Interviewer: This site on the Acinetobacter replication protein mixes positive charges, small hydroxyl groups, exposed backbone and nonpolar side chains. How does a binder make up for the water it strips from such a surface? Ours is a 75-residue minibinder.

The target sequence: MSKTNKNNHLLVSGDYPLIASPTLAKAFGVAAANFLQKLHYFLENNEGKTFNGKKYWFHSYEQWQSTLGVYSISTIKRIVAKLKRAGILVIEKLAQNKWLCLCTLMS

The starting binder: DEIAELLIRIDNALMDLAVILDQQALVIAKATGIPKSEAQRAADEVMDILDAEFEKIIAEYERRRAEEEEEEGGQ

Co-folded model of the target and the binder:
Amino acid sequence: MSKTNKNNHLLVSGDYPLIASPTLAKAFGVAAANFLQKLHYFLENNEGKTFNGKKYWFHSYEQWQSTLGVYSISTIKRIVAKLKRAGILVIEKLAQNKWLCLCTLMS
Amino acid sequence: DEIAELLIRIDNALMDLAVILDQQALVIAKATGIPKSEAQRAADEVMDILDAEFEKIIAEYERRRAEEEEEEGGQ
Repeated sequence: MSKTNKNNHLLVSGDYPLIASPTLAKAFGVAAANFLQKLHYFLENNEGKTFNGKKYWFHSYEQWQSTLGVYSISTIKRIVAKLKRAGILVIEKLAQNKWLCLCTLMS
Repeated sequence: DEIAELLIRIDNALMDLAVILDQQALVIAKATGIPKSEAQRAADEVMDILDAEFEKIIAEYERRRAEEEEEEGGQ
């Protein structure tokens, strides 16, 4: 009973639930909304990198898959492509780039 | 532009299908005992085919739009 759980709000202890804005889910689907919410979380809670006055966050596709848990790498690539086409994500290549997935959120 | 709106709806439907196939791959792997990566490969192949066909449709639409703009600008 030495668990550090001080708040049992989560149904499954230790999980980070996926959150989706209803507005974004209606516009782009739940998977894309989940992705955007996670990206927003990382941008808000980390320094990231600033380029042209905008803040960027980097994850490889494998890191995105691990973070989201329920989407394949192929689906995550499709999410990114969709959101880039829609103008929601901005992607910049900074320094070296095999896995430069950066964006600015407009919420 | 009515055609552009329909293309957006098709793109959204393809996204939904990709998510469904990801979930089916998980169910298949659990039910059959085959590796998740193998079940996922089948889902990826389907989506690769559909993505390729949709890209052809988008390219054709964009080409026709460019032709229309040249004809109007050539007046």

Designer: We can take that question one trial at a time, comparing each variant with the parent, the best design so far. All structures and binding effects here come from computation, and none is a measurement.

Interviewer: The first trial is A29S, in the binder's first helix. The alanine has no lasting contact with the target.

Designer: Predicted binding is essentially unchanged, so the parent stays. The serine finds no partner either, although elsewhere the binder's D11 gains a salt bridge to target K82.

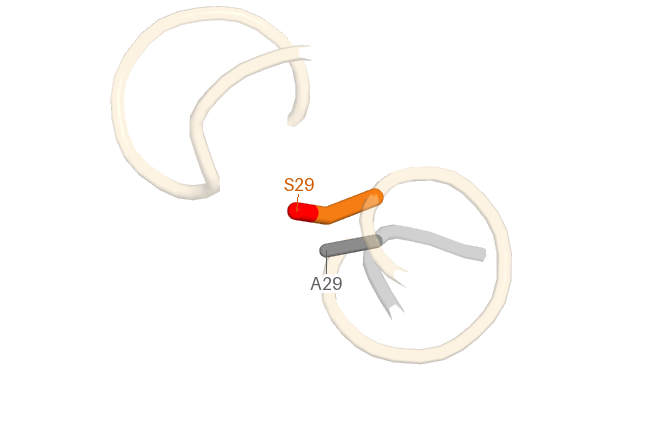
A29S, with no target residue near enough to draw; close-ups show old side chains in gray, new ones in orange and target residues in blue. Each close-up shows one of several predicted models, with close polar atoms joined by dashes; the text counts only contacts that most of the models share.

Interviewer: What about N12R+M15Q? In the same helix, N12 hydrogen-bonds to target K82, and M15 lies against target R78, I79 and K82.

Designer: That variant is predicted to bind more weakly and is dropped. It has no reliable placement on the target. Arginine may be repelled by K82, and glutamine gives up nonpolar surface, but the effects cannot be separated.

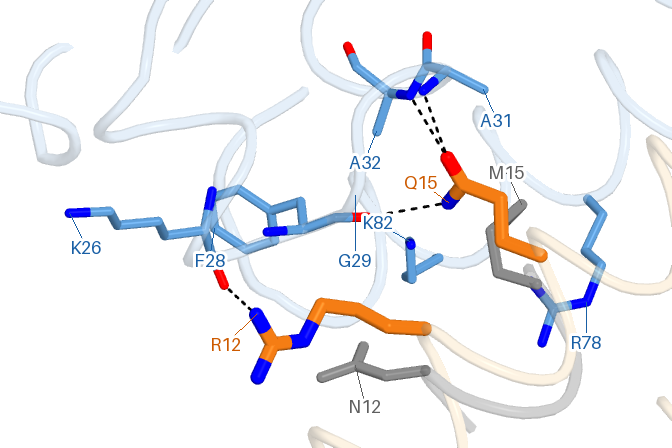
N12R+M15Q, with target residues including A31, R78 and K82.

Interviewer: Further along that helix comes V19Y+Q23A. V19 rests against target Y71, while Q23 only grazes target V70.

Designer: The pair is predicted to bind more weakly, so we keep the parent. The binding position becomes uncertain. Tyrosine may be too bulky here, though losing the glutamine could also matter.

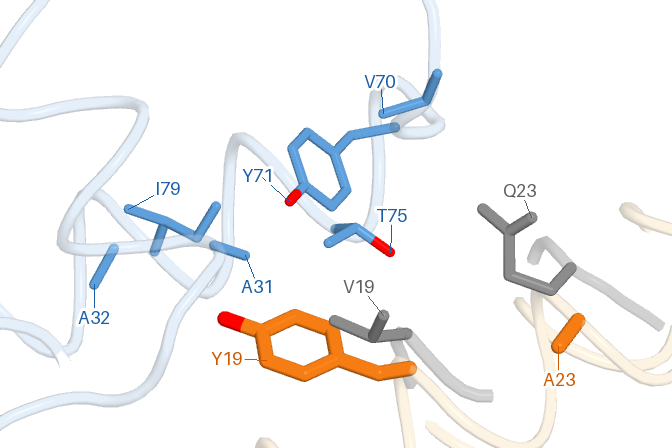
V19Y+Q23A, with target residues including V70, Y71 and T75.

Interviewer: And D11G? That first-helix aspartate forms a salt bridge with target R85.

Designer: Weaker binding is predicted, with no convincing arrangement of the complex, and the mutation is discarded. Glycine removes a negative charge from beside a basic patch and tends to destabilize helices. Either could contribute.

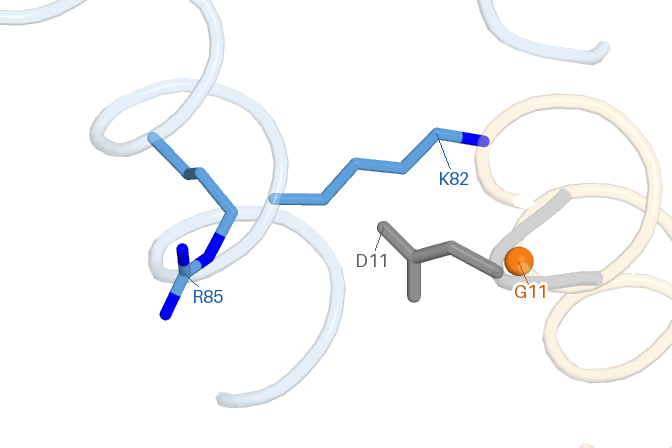
D11G, with target K82 and R85.

Interviewer: Next is M15D+Q40L. M15 lies against target R78, I79 and K82, and Q40, in the second helix, touches target S72.

Designer: This design is predicted to bind far more tightly and becomes the parent. D15 forms salt bridges with target R78 and K82, while L40 sits against target Y71 and S72. The binder's D11 and A18 gain backbone hydrogen bonds to target R78 and T75, respectively, and A18 nestles against T75. Some contacts go: binder N12 with target K82, V19 with Y71, and M47 with R78. Putting an acid by basic residues and a leucine by an aromatic ring plausibly explains the gain, but neither mutation can take the credit alone.

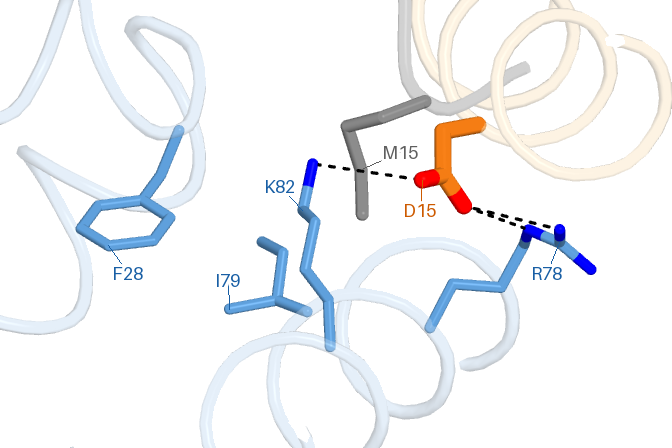
M15D, with target F28, R78, I79 and K82.

Interviewer: How does D15G+L40V fare? It replaces the aspartate paired with target R78 and K82, and the leucine against Y71 and S72.

Designer: It is predicted to bind far more weakly, and the parent stands. No trustworthy complex emerges. Glycine cannot make a salt bridge, and the shorter valine may fall short of the tyrosine.

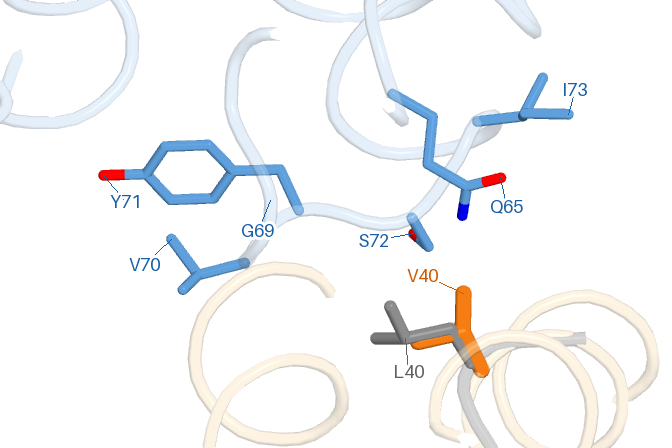
L40V laid onto the parent's pose, with target residues including Y71 and S72.

Interviewer: Now V19L. In this parent, the valine only brushes target A31 and T75.

Designer: With leucine, the design is predicted to bind more tightly, so it becomes the parent. L19 settles against target Y71 and T75. The extra carbon probably lets it reach surface that valine misses, without the bulk of an aromatic ring.

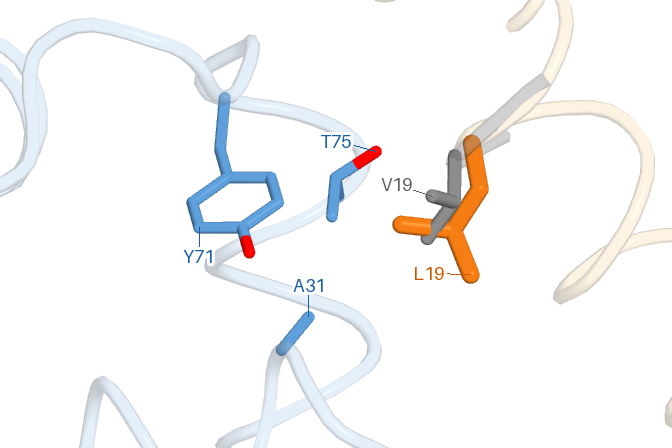
V19L, with target A31, Y71 and T75.

Interviewer: What happens with D15S+L40R? D15 now lies along target R78 and pairs with its charge, and L40 still covers target Y71 and S72.

Designer: The prediction is much weaker binding, so neither mutation is kept. The binder's position cannot be determined with confidence. Serine removes an attraction to R78, while arginine brings positive charge to a site that already carries it. Both may hurt.

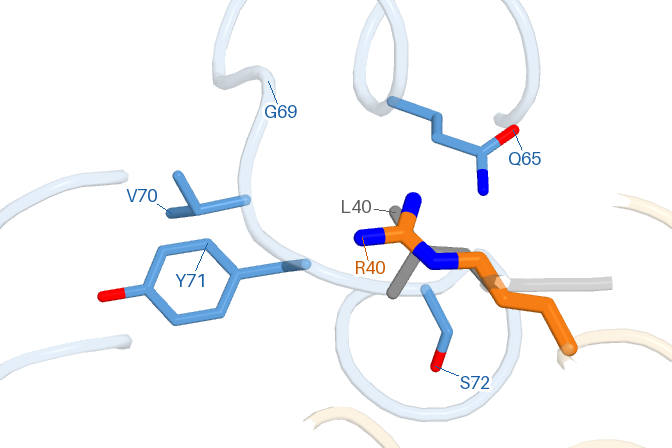
L40R, with target residues including V70, Y71 and S72.

Interviewer: Take L40K+D44N, both in the second helix. L40 meets target Y71 and S72. D44 hydrogen-bonds to target S72 and S74 and to the backbone of I73 and S74, and leans on I73.

Designer: Together they are predicted to bind far more weakly, and we stay with the parent. There is no dependable model of the contacts. Lysine puts a charge in leucine's place, and asparagine is a poorer hydrogen-bond acceptor than aspartate, so either could be responsible.

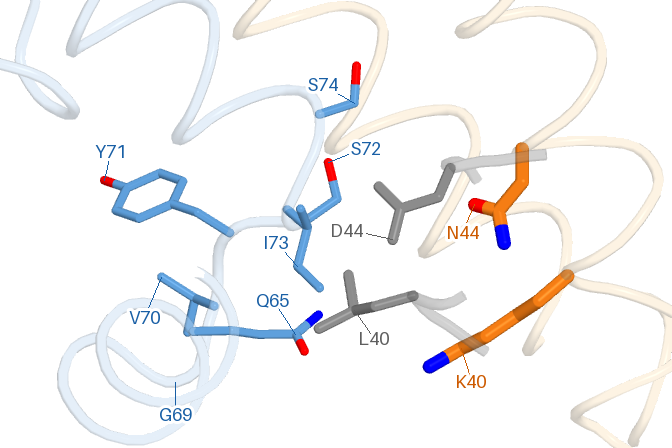
L40K+D44N, with target Y71, S72, I73 and S74 among those drawn.

Interviewer: Then D22N. This first-helix aspartate touches target Y71 and S72, and hydrogen-bonds to S72, its backbone, and T75.

Designer: This mutation alone is predicted to make binding far weaker, and it is rejected. N22 still touches target Y71 and bonds to T75 and the backbone of V70 and S72, but the bond to the S72 side chain disappears. The binder's A18 loses its snug fit against target T75, and L19 comes away from Y71 and T75. Since the two side chains are nearly the same size, the charged carboxylate itself seems to matter, perhaps by holding its neighbors in position.

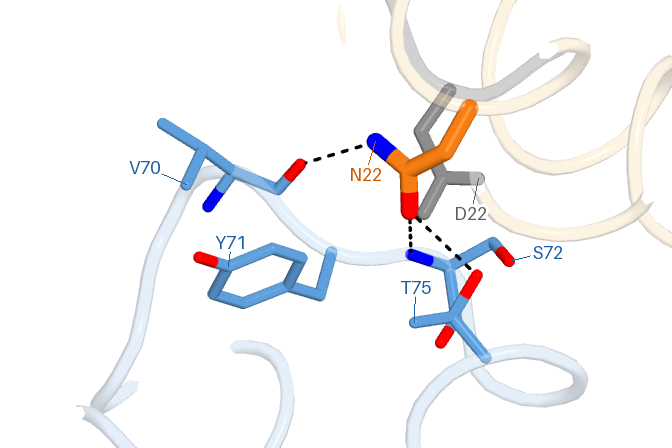
D22N, with target V70, Y71, S72 and T75.

Interviewer: What of L14E+D15Q? Both first-helix residues lie against target R78, and D15 also forms a salt bridge with it.

Designer: Binding is predicted to be much weaker, leaving the parent in place. E14 makes its own salt bridge to target R78, and Q15 stays alongside that arginine. However, the binder's D11 loses its backbone hydrogen bond to R78, and D44 loses a bond to target S74. Moving the charge over by one residue apparently does not substitute for the parent's leucine and aspartate.

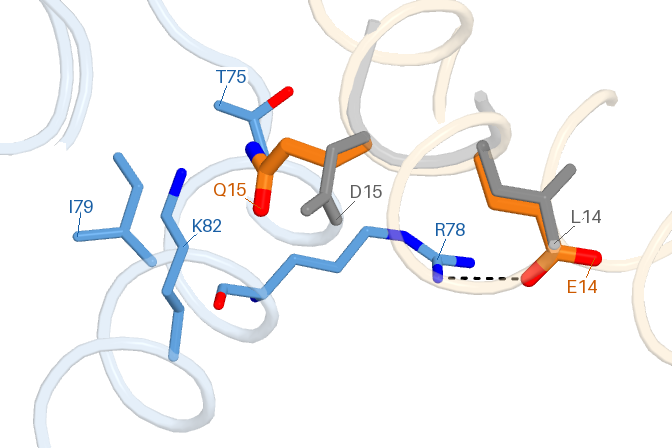
L14E+D15Q, with target T75, R78, I79 and K82.

Interviewer: Consider L14V+D44N. L14 flanks target R78, and D44 bonds along target S72, I73 and S74.

Designer: This variant is predicted to bind far more weakly and is set aside. V14 still reaches target R78. N44 touches target S74 and bonds to its backbone, but loses the other hydrogen bonds, and the binder's L19 slips off target T75. The thinner network points toward D44N, although that mutation is never tested alone.

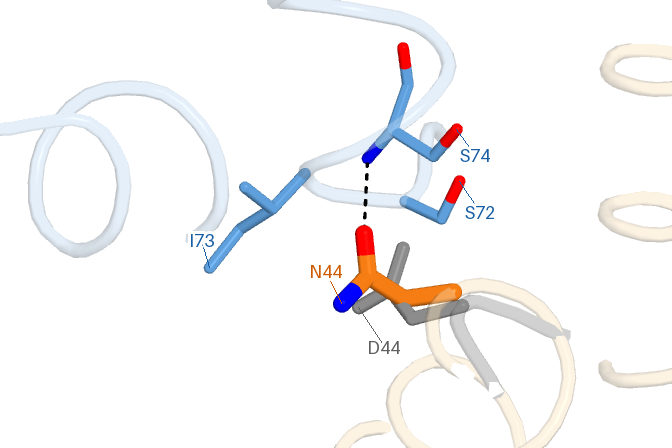
D44N, with target S72, I73 and S74.

Interviewer: And L19E, replacing the leucine against target Y71 and T75?

Designer: It is predicted to bind much more weakly, so leucine stays. E19 touches target A31 instead of Y71 and T75. A carboxylate is costly to take out of water, and it finds no salt bridge here, which probably explains the loss.

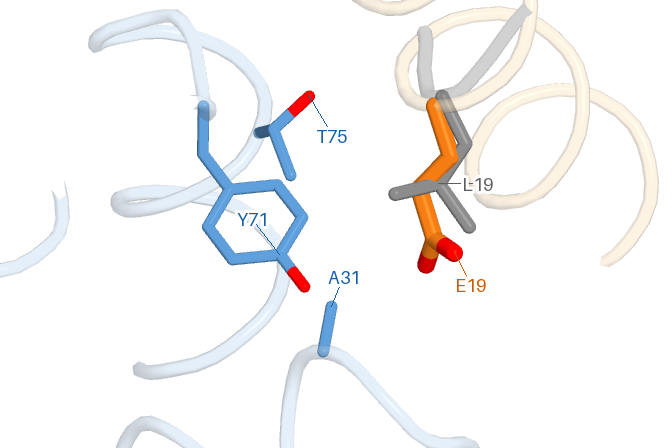
L19E, with target A31, Y71 and T75.

Interviewer: In the second helix, we have K36L+D51E. K36 has no persistent target contact, and D51 forms a salt bridge with target R78.

Designer: The pair is predicted to bind more tightly and becomes the parent. L36 just brushes target G69, and E51 keeps the bridge to R78. So little changes that the contacts do not explain the gain. Glutamate's longer reach or the removal of a positive charge might help.

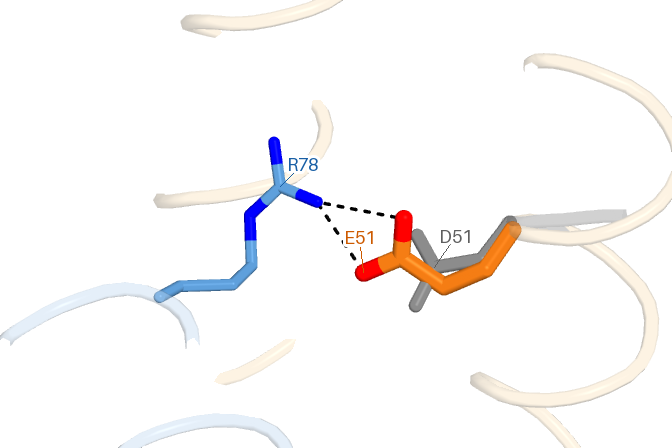
D51E, with target R78.

Interviewer: How about L14T+D15L? L14 rests against target R78, and D15 pairs with that arginine's charge.

Designer: The variant is predicted to bind more weakly, and the parent is retained. T14 still touches target R78, L15 spreads across target T75, R78 and I79, and the binder's I8 reaches target R85. But the salt bridge from position 15 is gone, as are the binder D11's salt bridge and backbone hydrogen bond to R78. The added nonpolar contact seems not to repay those losses.

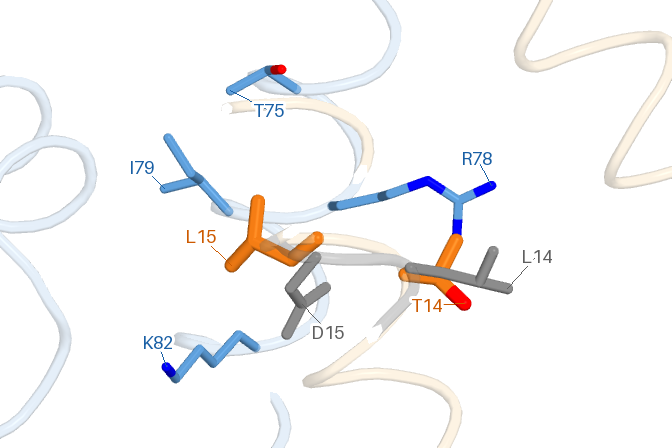
L14T+D15L, with target T75, R78, I79 and K82.

Interviewer: What does L36T do? The leucine has only a glancing contact with target G69.

Designer: Predicted binding is about the same, so the parent stays. Threonine skims G69 just as lightly, and the binder's L40 picks up contact with target V70. Position 36 seems not to need leucine specifically.

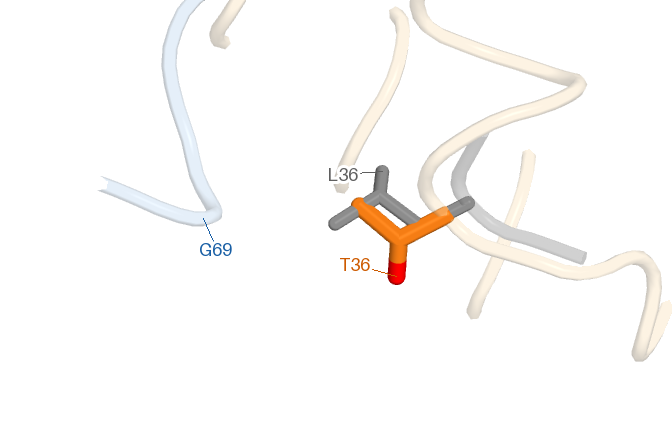
L36T, with target G69.

Interviewer: Which design comes out best overall?

Designer: The one carrying M15D+V19L+K36L+Q40L+D51E. It is predicted to bind far more tightly than the starting binder, and its interface is modelled with confidence.

Its sequence: DEIAELLIRIDNALDDLALILDQQALVIAKATGIPLSEALRAADEVMDILEAEFEKIIAEYERRRAEEEEEEGGQ

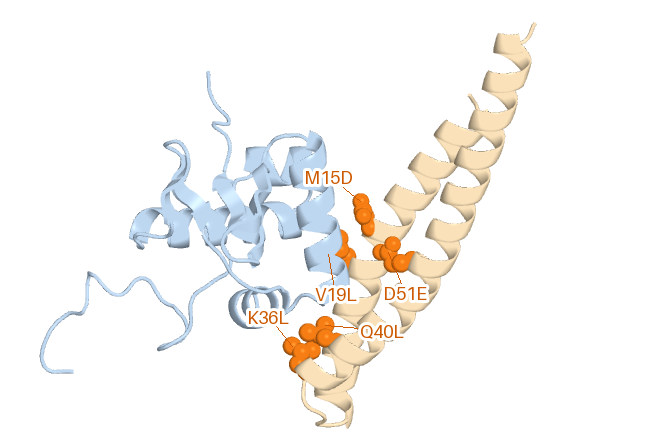
The final complex, with the target in pale blue, the binder in pale orange and the side chains that differ from the start as orange spheres.

Interviewer: So what does this target want from a binder?

Designer: The predictions favor acidic side chains in two places. The binder's D11, D15 and E51 gather around target R78, with L14 alongside. Its D22 and D44 accept hydrogen bonds along the target stretch from S72 to T75, where asparagine looks like a poor substitute, most clearly at position 22.

They also favor leucine at binder positions 19 and 40, against target Y71. The binder's A18, L26 and M47 complete the fit against target T75, V70 and S74, respectively, while positions 29 and 36 tolerate the small polar residues tried.

The predictions argue against neutralizing the interface acids, placing glutamate or possibly tyrosine at 19, and putting positive charge at 12 or 40. The evidence is firmest at 11, 19 and 22, where single mutations isolate the effect.